Nanobody variants against a carboxymuconolactone decarboxylase family protein

The target is a carboxymuconolactone decarboxylase family protein from Antribacter.

Target sequence: MAENLRHDEAFRKASVDRGLEVIDRIGSPGVRNLVAALEDVAPELGYQILGWGYGELYESEHVTPRDRQLVTIGMLGAMGGCEPELRLHIDTALNVGITREQIAEIVVQVAGYAGIPRAVNMAMVAKEIYAARDAAAS

Starting nanobody, numbered sequentially along the chain: QVQLVESGGGLVRPGGSLRLSCAASGSITSDYTMGWYRQAPGKQRELVARIASSGSITYADSVKGRFTISRDNAKNAVYLQMNSLKPEDTAVYYCNAVDEENFYPTYWGQGTQVTVSS

Modelled complex:
Amino acid sequence: MAENLRHDEAFRKASVDRGLEVIDRIGSPGVRNLVAALEDVAPELGYQILGWGYGELYESEHVTPRDRQLVTIGMLGAMGGCEPELRLHIDTALNVGITREQIAEIVVQVAGYAGIPRAVNMAMVAKEIYAARDAAAS
Amino acid sequence: QVQLVESGGGLVRPGGSLRLSCAASGSITSDYTMGWYRQAPGKQRELVARIASSGSITYADSVKGRFTISRDNAKNAVYLQMNSLKPEDTAVYYCNAVDEENFYPTYWGQGTQVTVSS
Repeated sequence: MAENLRHDEAFRKASVDRGLEVIDRIGSPGVRNLVAALEDVAPELGYQILGWGYGELYESEHVTPRDRQLVTIGMLGAMGGCEPELRLHIDTALNVGITREQIAEIVVQVAGYAGIPRAVNMAMVAKEIYAARDAAAS
Repeated sequence: QVQLVESGGGLVRPGGSLRLSCAASGSITSDYTMGWYRQAPGKQRELVARIASSGSITYADSVKGRFTISRDNAKNAVYLQMNSLKPEDTAVYYCNAVDEENFYPTYWGQGTQVTVSS
């Protein structure tokens, strides 16, 4: 099986380093744990998440890291079956200053484009994250 | 319920030392990755150090050799020993916990101020 050689090693390292800076800035440290957990099963997926998904994708100034969280939670909510990632990204959205009221509006948008069952499921995930964060603040 | 409370911040001269503590209350288990992050005024939040349940440690390059993270699972506490402090280490330091099984939600403390100035 050929190695994945889309980018040389220096480029890949630089992308990973940028991705690490991004996830720390946006308050998403669980990505470090996820990538570590993928190392012995699918290390290229770990690279794609961290180096590309955060390190390269987030470099565009046209969509800010904050706005990307809105898009991401909307897509994950609409897809369904992505609750672990949805939990992670709702948590991150709150850390970058997206409000619970804004998340509620995204839930309603998902109802309009993907149906009420998907939107209800998304709302219940948000409720779980809010409960955990409220407990930590008390 | 999980709460993280930082302590040990303060004012110190360059070259001095401080020891930060983070007491975890509630149901934090030994299966959490614990960490310290910092944010200076006008700057982005950055990792300082993390310690996994396995004992695996990661340091930011800017603090390697000067800072030491440790944990005491019996006390549900994590510590950051900060030596050879520099003015650029001035920041609010936040304790963080990540569930290693689920990776979320992340738990953050309220922060403790560290000021390094002459």

All structures and binding effects described here are predicted, and none is measured.

1. Once T33R+P105K is introduced, the nanobody is predicted to bind far more weakly. In the starting sequence, its T33 in CDR1 hydrogen-bonds to target N33, and its P105 in CDR3 rests against target A132. Both compact residues become long and positively charged, which may be hard to accommodate, but the variant cannot be placed reliably on the target. The starting design remains the parent sequence.

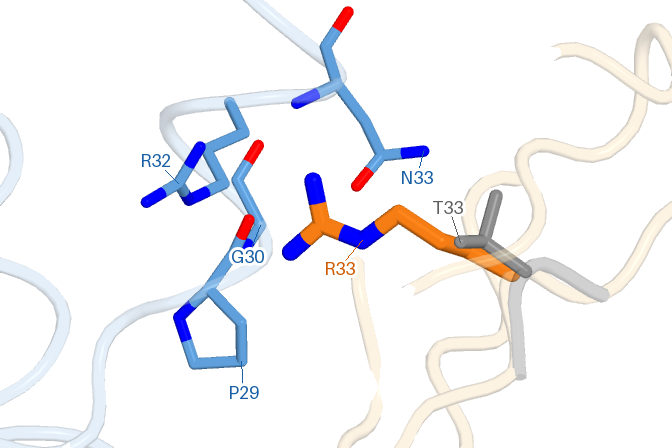
T33R overlaid on the parent's pose near target P29, G30, R32 and N33, with the old side chain gray, the new one orange and target residues blue. In every panel, a dashed line is a polar contact in that particular model; a bond that most other predictions lack is treated as absent in the text.

2. In silico, the affinity of I28D+S54G+Y104G falls far below the parent's. Binder I28 and S54 have no lasting contacts, whereas Y104 hydrogen-bonds to target R87 and lies against R87 and I129. Glycine removes that whole side chain and makes the loop more flexible, so Y104G is the likeliest cause, though there is no trustworthy bound structure to confirm it.

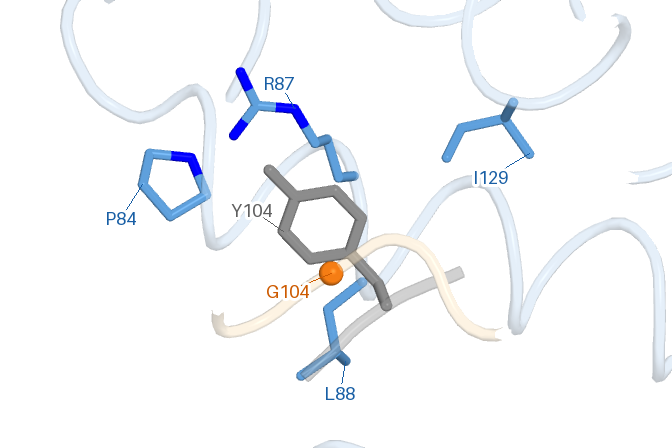
Y104G beside target P84, R87, L88 and I129.

3. The F103Y+T106N variant's predicted grip on the target is tighter than before. Binder F103 lies against target G30, N33 and L34. Tyrosine keeps a ring on N33 and L34 and adds a hydrogen bond to target E85, whose carboxylate is a natural partner for a hydroxyl. Binder N106 still hydrogen-bonds to target D91 but gives up threonine's backbone bond to it and its contact with target P29, which framework Y37 now covers. The E85 bond plausibly helps, although neither mutation is tested alone. Both enter the parent sequence.

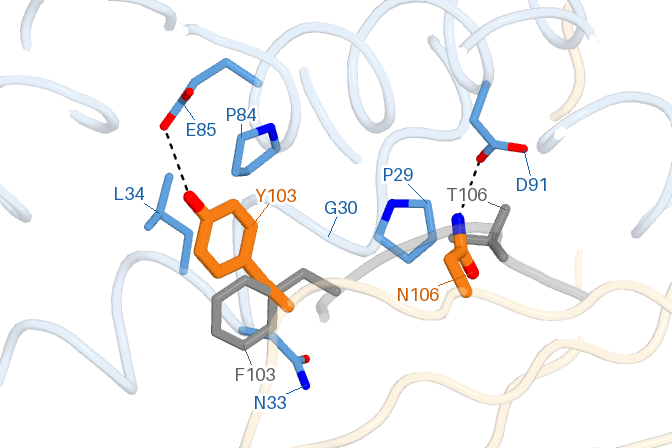
F103Y+T106N with target P29, N33, L34, E85 and D91.

4. With S54G+V98N+N102D introduced, the nanobody becomes a tighter binder in the model. Its V98 only sits against target P29 and N33, while the similarly sized asparagine stays on P29 and hydrogen-bonds to N33. Binder positions 54 and 102 have no persistent contact before or after, and Y104 loses a contact with target L88. The new polar pairing is the most visible explanation, though indirect effects of the other mutations are possible. All three are carried forward.

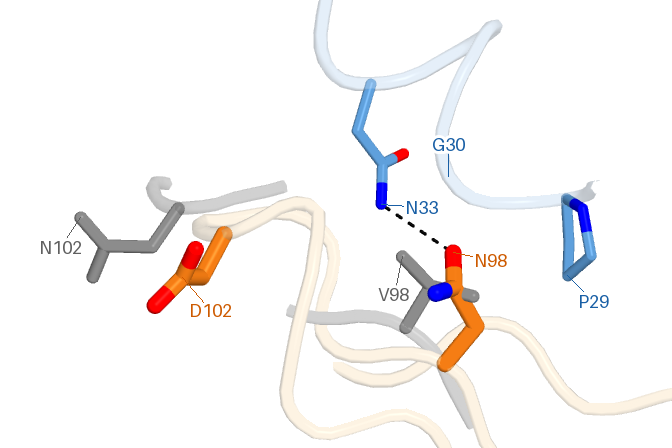
V98N+N102D near target P29, G30 and N33.

5. Computed affinity for R50Q+D102Y+Y103N drops sharply relative to the parent sequence. Binder R50 lies against target R32 despite their shared positive charge, Y103 in this parent leans on target L34, and D102 has no regular partner. Glutamine should ease the repulsion, but any benefit is outweighed, perhaps by the loss of the ring at 103. No dependable binding orientation emerges.

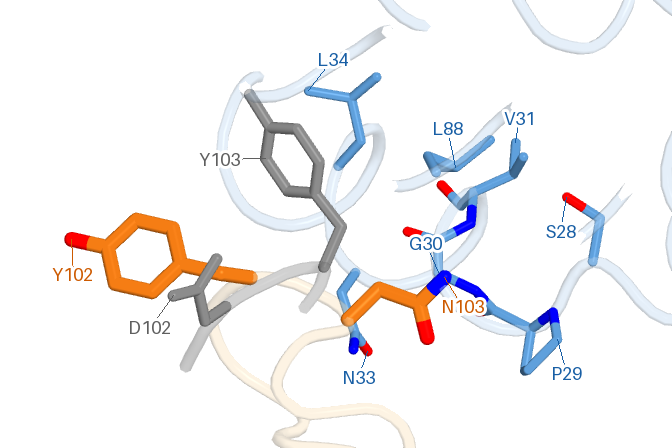
D102Y+Y103N superimposed on the parent's pose around target G30, N33, L34 and L88.

6. The modelled grip of D99Y+D102N+Y103E is much looser than before. Binder D99 only grazes target N33, and D102N restores the starting residue. Y103E replaces the ring on target L34 with a carboxylate, probably a poor match for a hydrophobic spot near the target's acidic E85. That inference rests on earlier structures, since this variant's placement is uncertain.

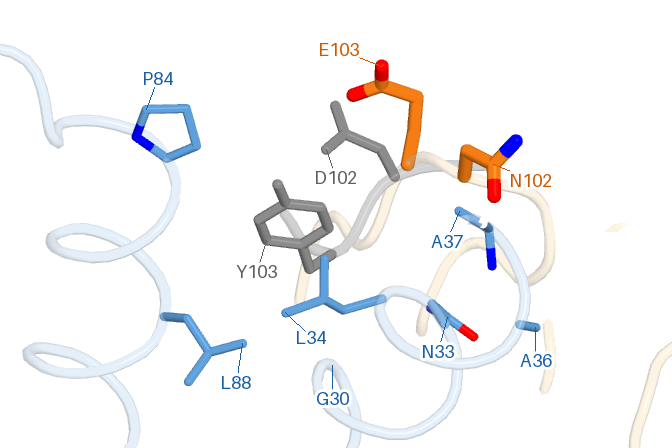
D102N+Y103E overlaid on the parent's pose near target N33, L34, P84 and L88.

7. Once I57T+N98V+N106T is in place, the nanobody is expected to be a much weaker binder. Its position 57 makes no sustained contact either way, and T106 hydrogen-bonds to target D91 as N106 does. Binder V98, however, loses the hydrogen bond to target N33 and only brushes P29, G30 and N33. Together with variant 4, this suggests that asparagine suits position 98 better than valine.

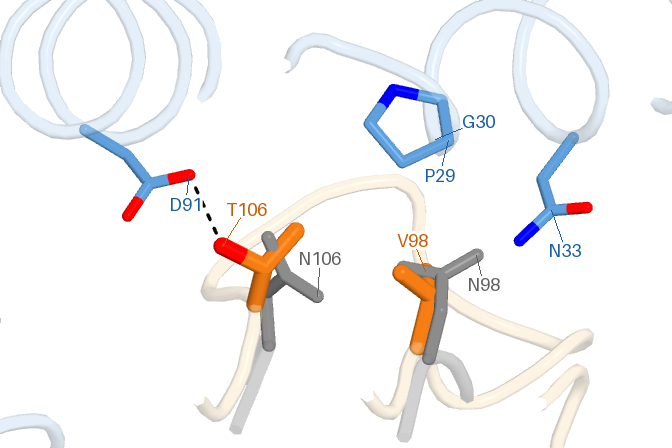
N98V+N106T with target P29, G30, N33 and D91.

8. In silico, N98D+Y104L shows a steep decline in affinity from the parent. Binder D98 retains both the contact with target P29 and the hydrogen bond to N33. L104 stays on target R87 and also reaches P84, while framework R45 gains a hydrogen bond to target N95. These contacts do not explain the loss. The cost of partly burying a charge at 98, or of removing the ring at 104, might contribute.

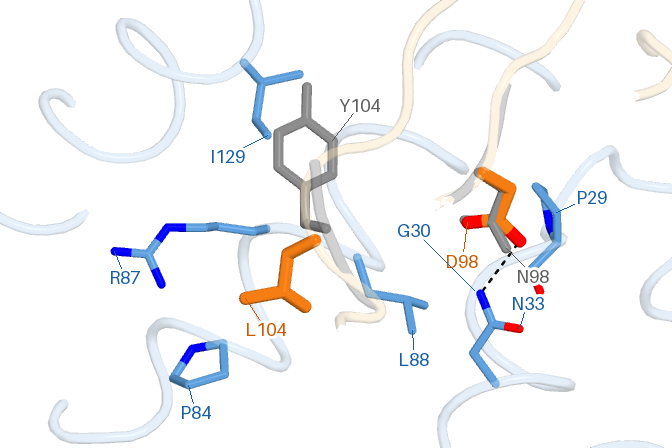
N98D+Y104L among target P29, N33, P84 and R87.

9. The T58D+N98T+Y103L variant's predicted hold is far looser than the parent's. Binder position 58 only skims target R32 with either side chain. T98 loses the hydrogen bond to target N33 and makes just glancing contact with P29. L103 still meets target L34, and binder Y104 picks up target L88. The weakened contacts at 98 are the clearest change, but leucine may also be an incomplete substitute for tyrosine at 103.

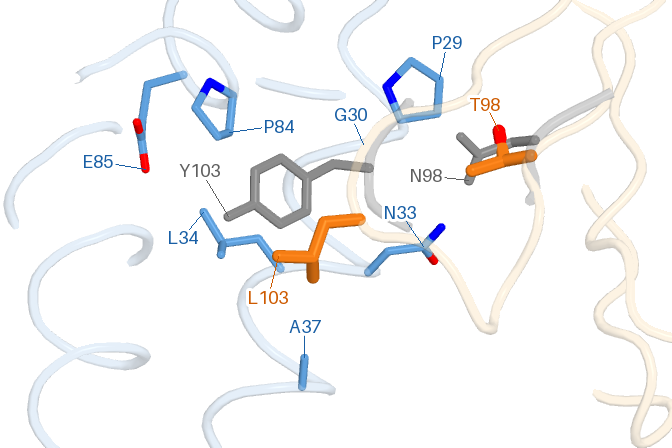
N98T+Y103L beside target P29, N33, L34 and E85.

10. Introducing D102W+Y104I+Y107W makes the nanobody a far weaker binder by prediction. Both tryptophans create contacts where the parent has none that persist: W102 with target N33, L34, P84 and E85, and W107 with target A132 and A136. Framework R45 also bonds to target N95. Meanwhile, binder Y103 comes off target L34, and I104 loses tyrosine's contact with target R87. W102 seems to take its neighbor's place, and the added bulk apparently cannot replace what the two tyrosines provide.

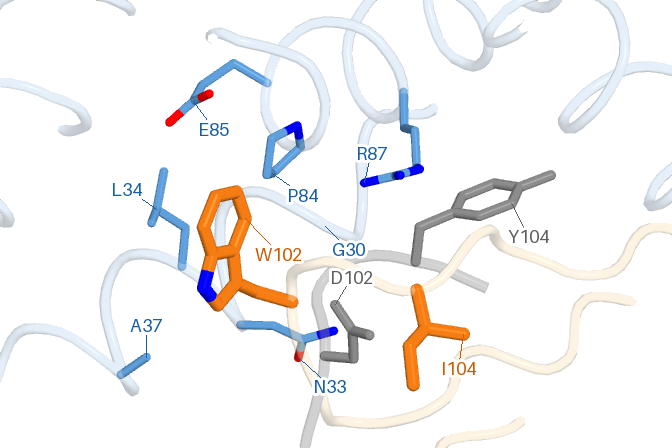
D102W+Y104I with target N33, L34, P84, E85 and R87.

11. The computed affinity of N98T+D102T+Y107I is far lower than that of the parent sequence. Here binder T98 keeps a hydrogen bond to target N33 and sits on P29 and G30, T102 finds no stable partner, and I107 just reaches target A136. The framework contacts shift: Y37 trades target G27 for D24, Q44 trades target V96 for R25, and R45 loses its backbone bond to target G27. That rearrangement may be the cost, and a bond from 98 to target N33 is evidently not sufficient.

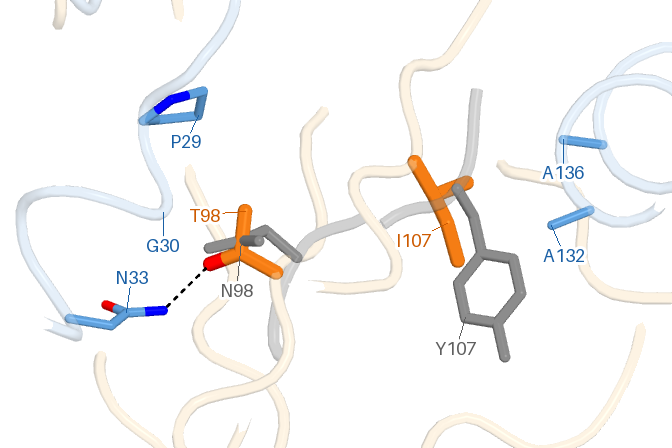
N98T+Y107I near target P29, G30, N33, A132 and A136.

12. The T58D+D99N+P105L variant's modelled grip is tighter than before. Where binder T58 in CDR2 merely grazes target R32, D58 forms a salt bridge with it, possibly also offsetting the nearby positive charge of binder R50. N99 still only brushes target N33, position 105 has no steady contact either way, and binder Y103 gains packing against target E85. The salt bridge is the likeliest contributor, but it depends on context, since T58D does not produce it in variant 9. All three mutations join the parent sequence.

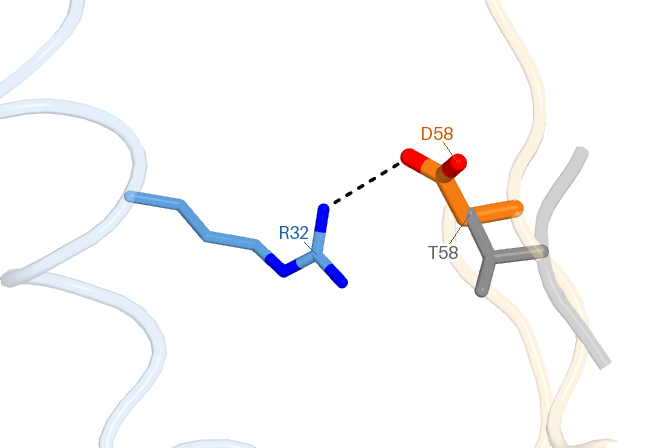
T58D next to target R32.

13. Once N99Y+Y103R+N106H is introduced, predicted binding becomes much weaker, and the nanobody sits differently on the target. Its Y99 moves from the edge of target N33 to A131 and A132. R103 forms a salt bridge with target E85 and contacts P84, but abandons tyrosine's footing on G30, N33, L34 and L88. H106 engages target N33 instead of D91. The new charge pair apparently cannot make up for that lost packing and the D91 bond.

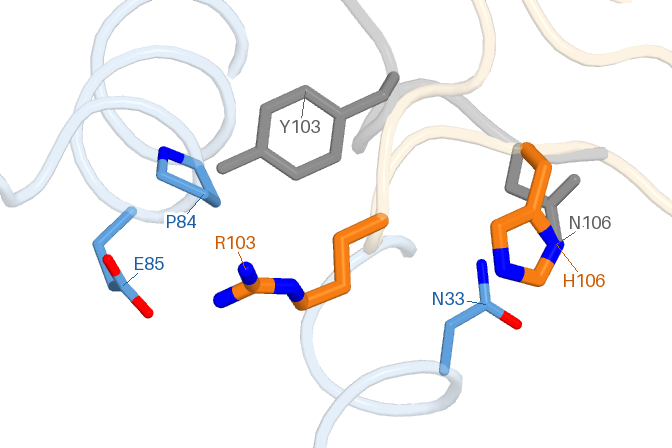
Y103R+N106H near target N33, P84 and E85, with the parent overlaid on the variant's pose.

14. In silico, affinity falls steeply for D58T+N98K+Y103L. These mutations alter three working parts of the binder: the salt bridge to target R32, the amide bonded to target N33, and the tyrosine bonded to target E85. Lysine may also be too long for the space beside target P29. Without a reliable bound structure, the effects cannot be separated.

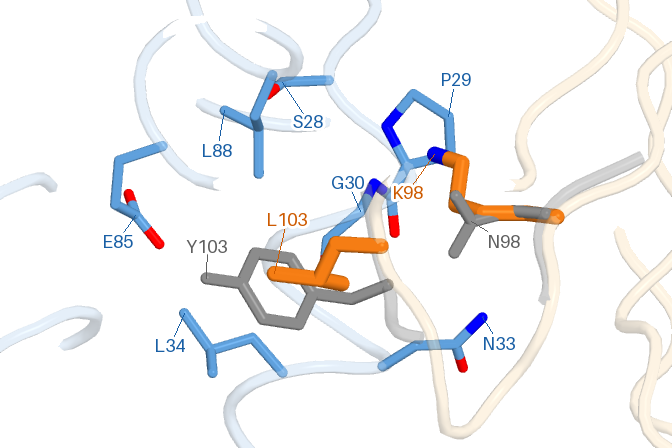
N98K+Y103L superimposed on the parent's pose around target P29, N33, L34, E85 and L88.

15. The expected grip of T33G+D58L+N99Y is far looser than the parent's. Glycine at binder position 33 has no side chain to bond with target N33, and leucine at 58 cannot form a salt bridge with target R32. Y99 adds bulk where asparagine hardly meets the target. Losing the polar contacts is a reasonable explanation, though the variant's position on the target is unresolved.

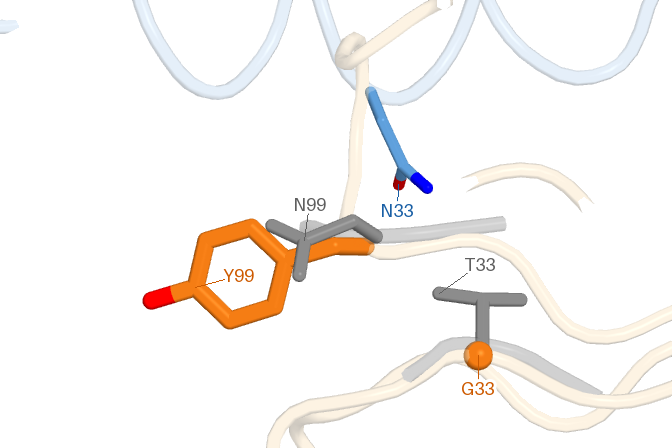
T33G+N99Y overlaid on the parent's pose beside target N33.

16. With Y103G+N106D introduced, the nanobody is predicted to be a far weaker binder. Its G103 only skims target G30, N33 and L34, and its Y104 leaves target R87 to take up L34 and E85, seemingly filling the vacancy. At binder position 106, a hydrogen bond to target D91 gives way to two negative charges close together. The missing ring and the repulsion probably both contribute, and the parent sequence stands.

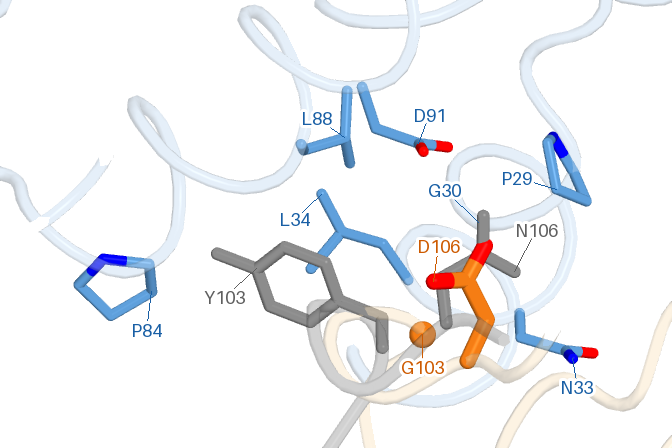
Y103G+N106D with target G30, N33, L34, L88 and D91.

The best design overall is variant 12, predicted to bind far better than the starting nanobody. It carries S54G+T58D+V98N+D99N+N102D+F103Y+P105L+T106N.

Final sequence: QVQLVESGGGLVRPGGSLRLSCAASGSITSDYTMGWYRQAPGKQRELVARIASGGSIDYADSVKGRFTISRDNAKNAVYLQMNSLKPEDTAVYYCNANNEEDYYLNYWGQGTQVTVSS

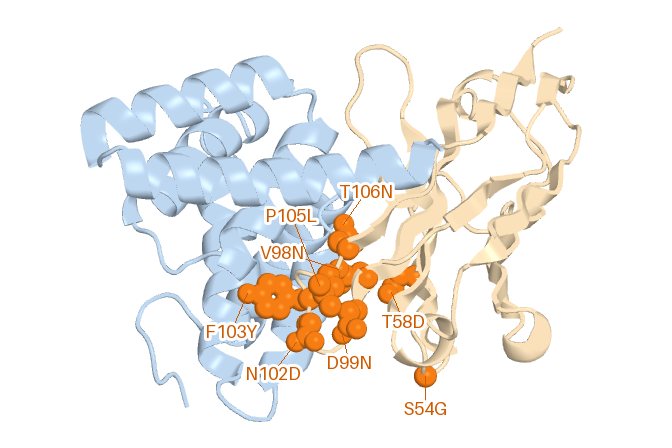
The final complex, with the target pale blue, the binder pale orange and side chains that differ from the start as orange spheres.

The predictions favor a CDR3 that combines aromatic packing with neutral hydrogen-bonding groups, although every variant changes several residues, so individual preferences are inferred. Binder position 103 suits tyrosine, which covers target G30, N33, L34 and L88 while bonding to E85, and a second tyrosine at 104 rests on target P84 and R87. Asparagine is favored at 98, facing target P29 and N33, and at 106, facing target D91.

Outside CDR3, the favored binder has aspartate at 58 opposite target R32 and keeps threonine at 33 bonded to target N33. Its framework also carries part of the interface: Y37 and W108 lie on target P29, R45 makes backbone bonds with target G27 and N95, and L47 does so with target D24. Binder positions 54, 99, 102 and 105 make little or no direct contact in the final design, so the value of their mutations is unclear.

The predictions disfavor variants that strip the ring from binder position 103 or 104, replace the asparagine at 98, put a bulky aromatic at 102, or set an acid opposite target D91. Extra contacts do not improve predicted binding in the variants where they displace the established ones.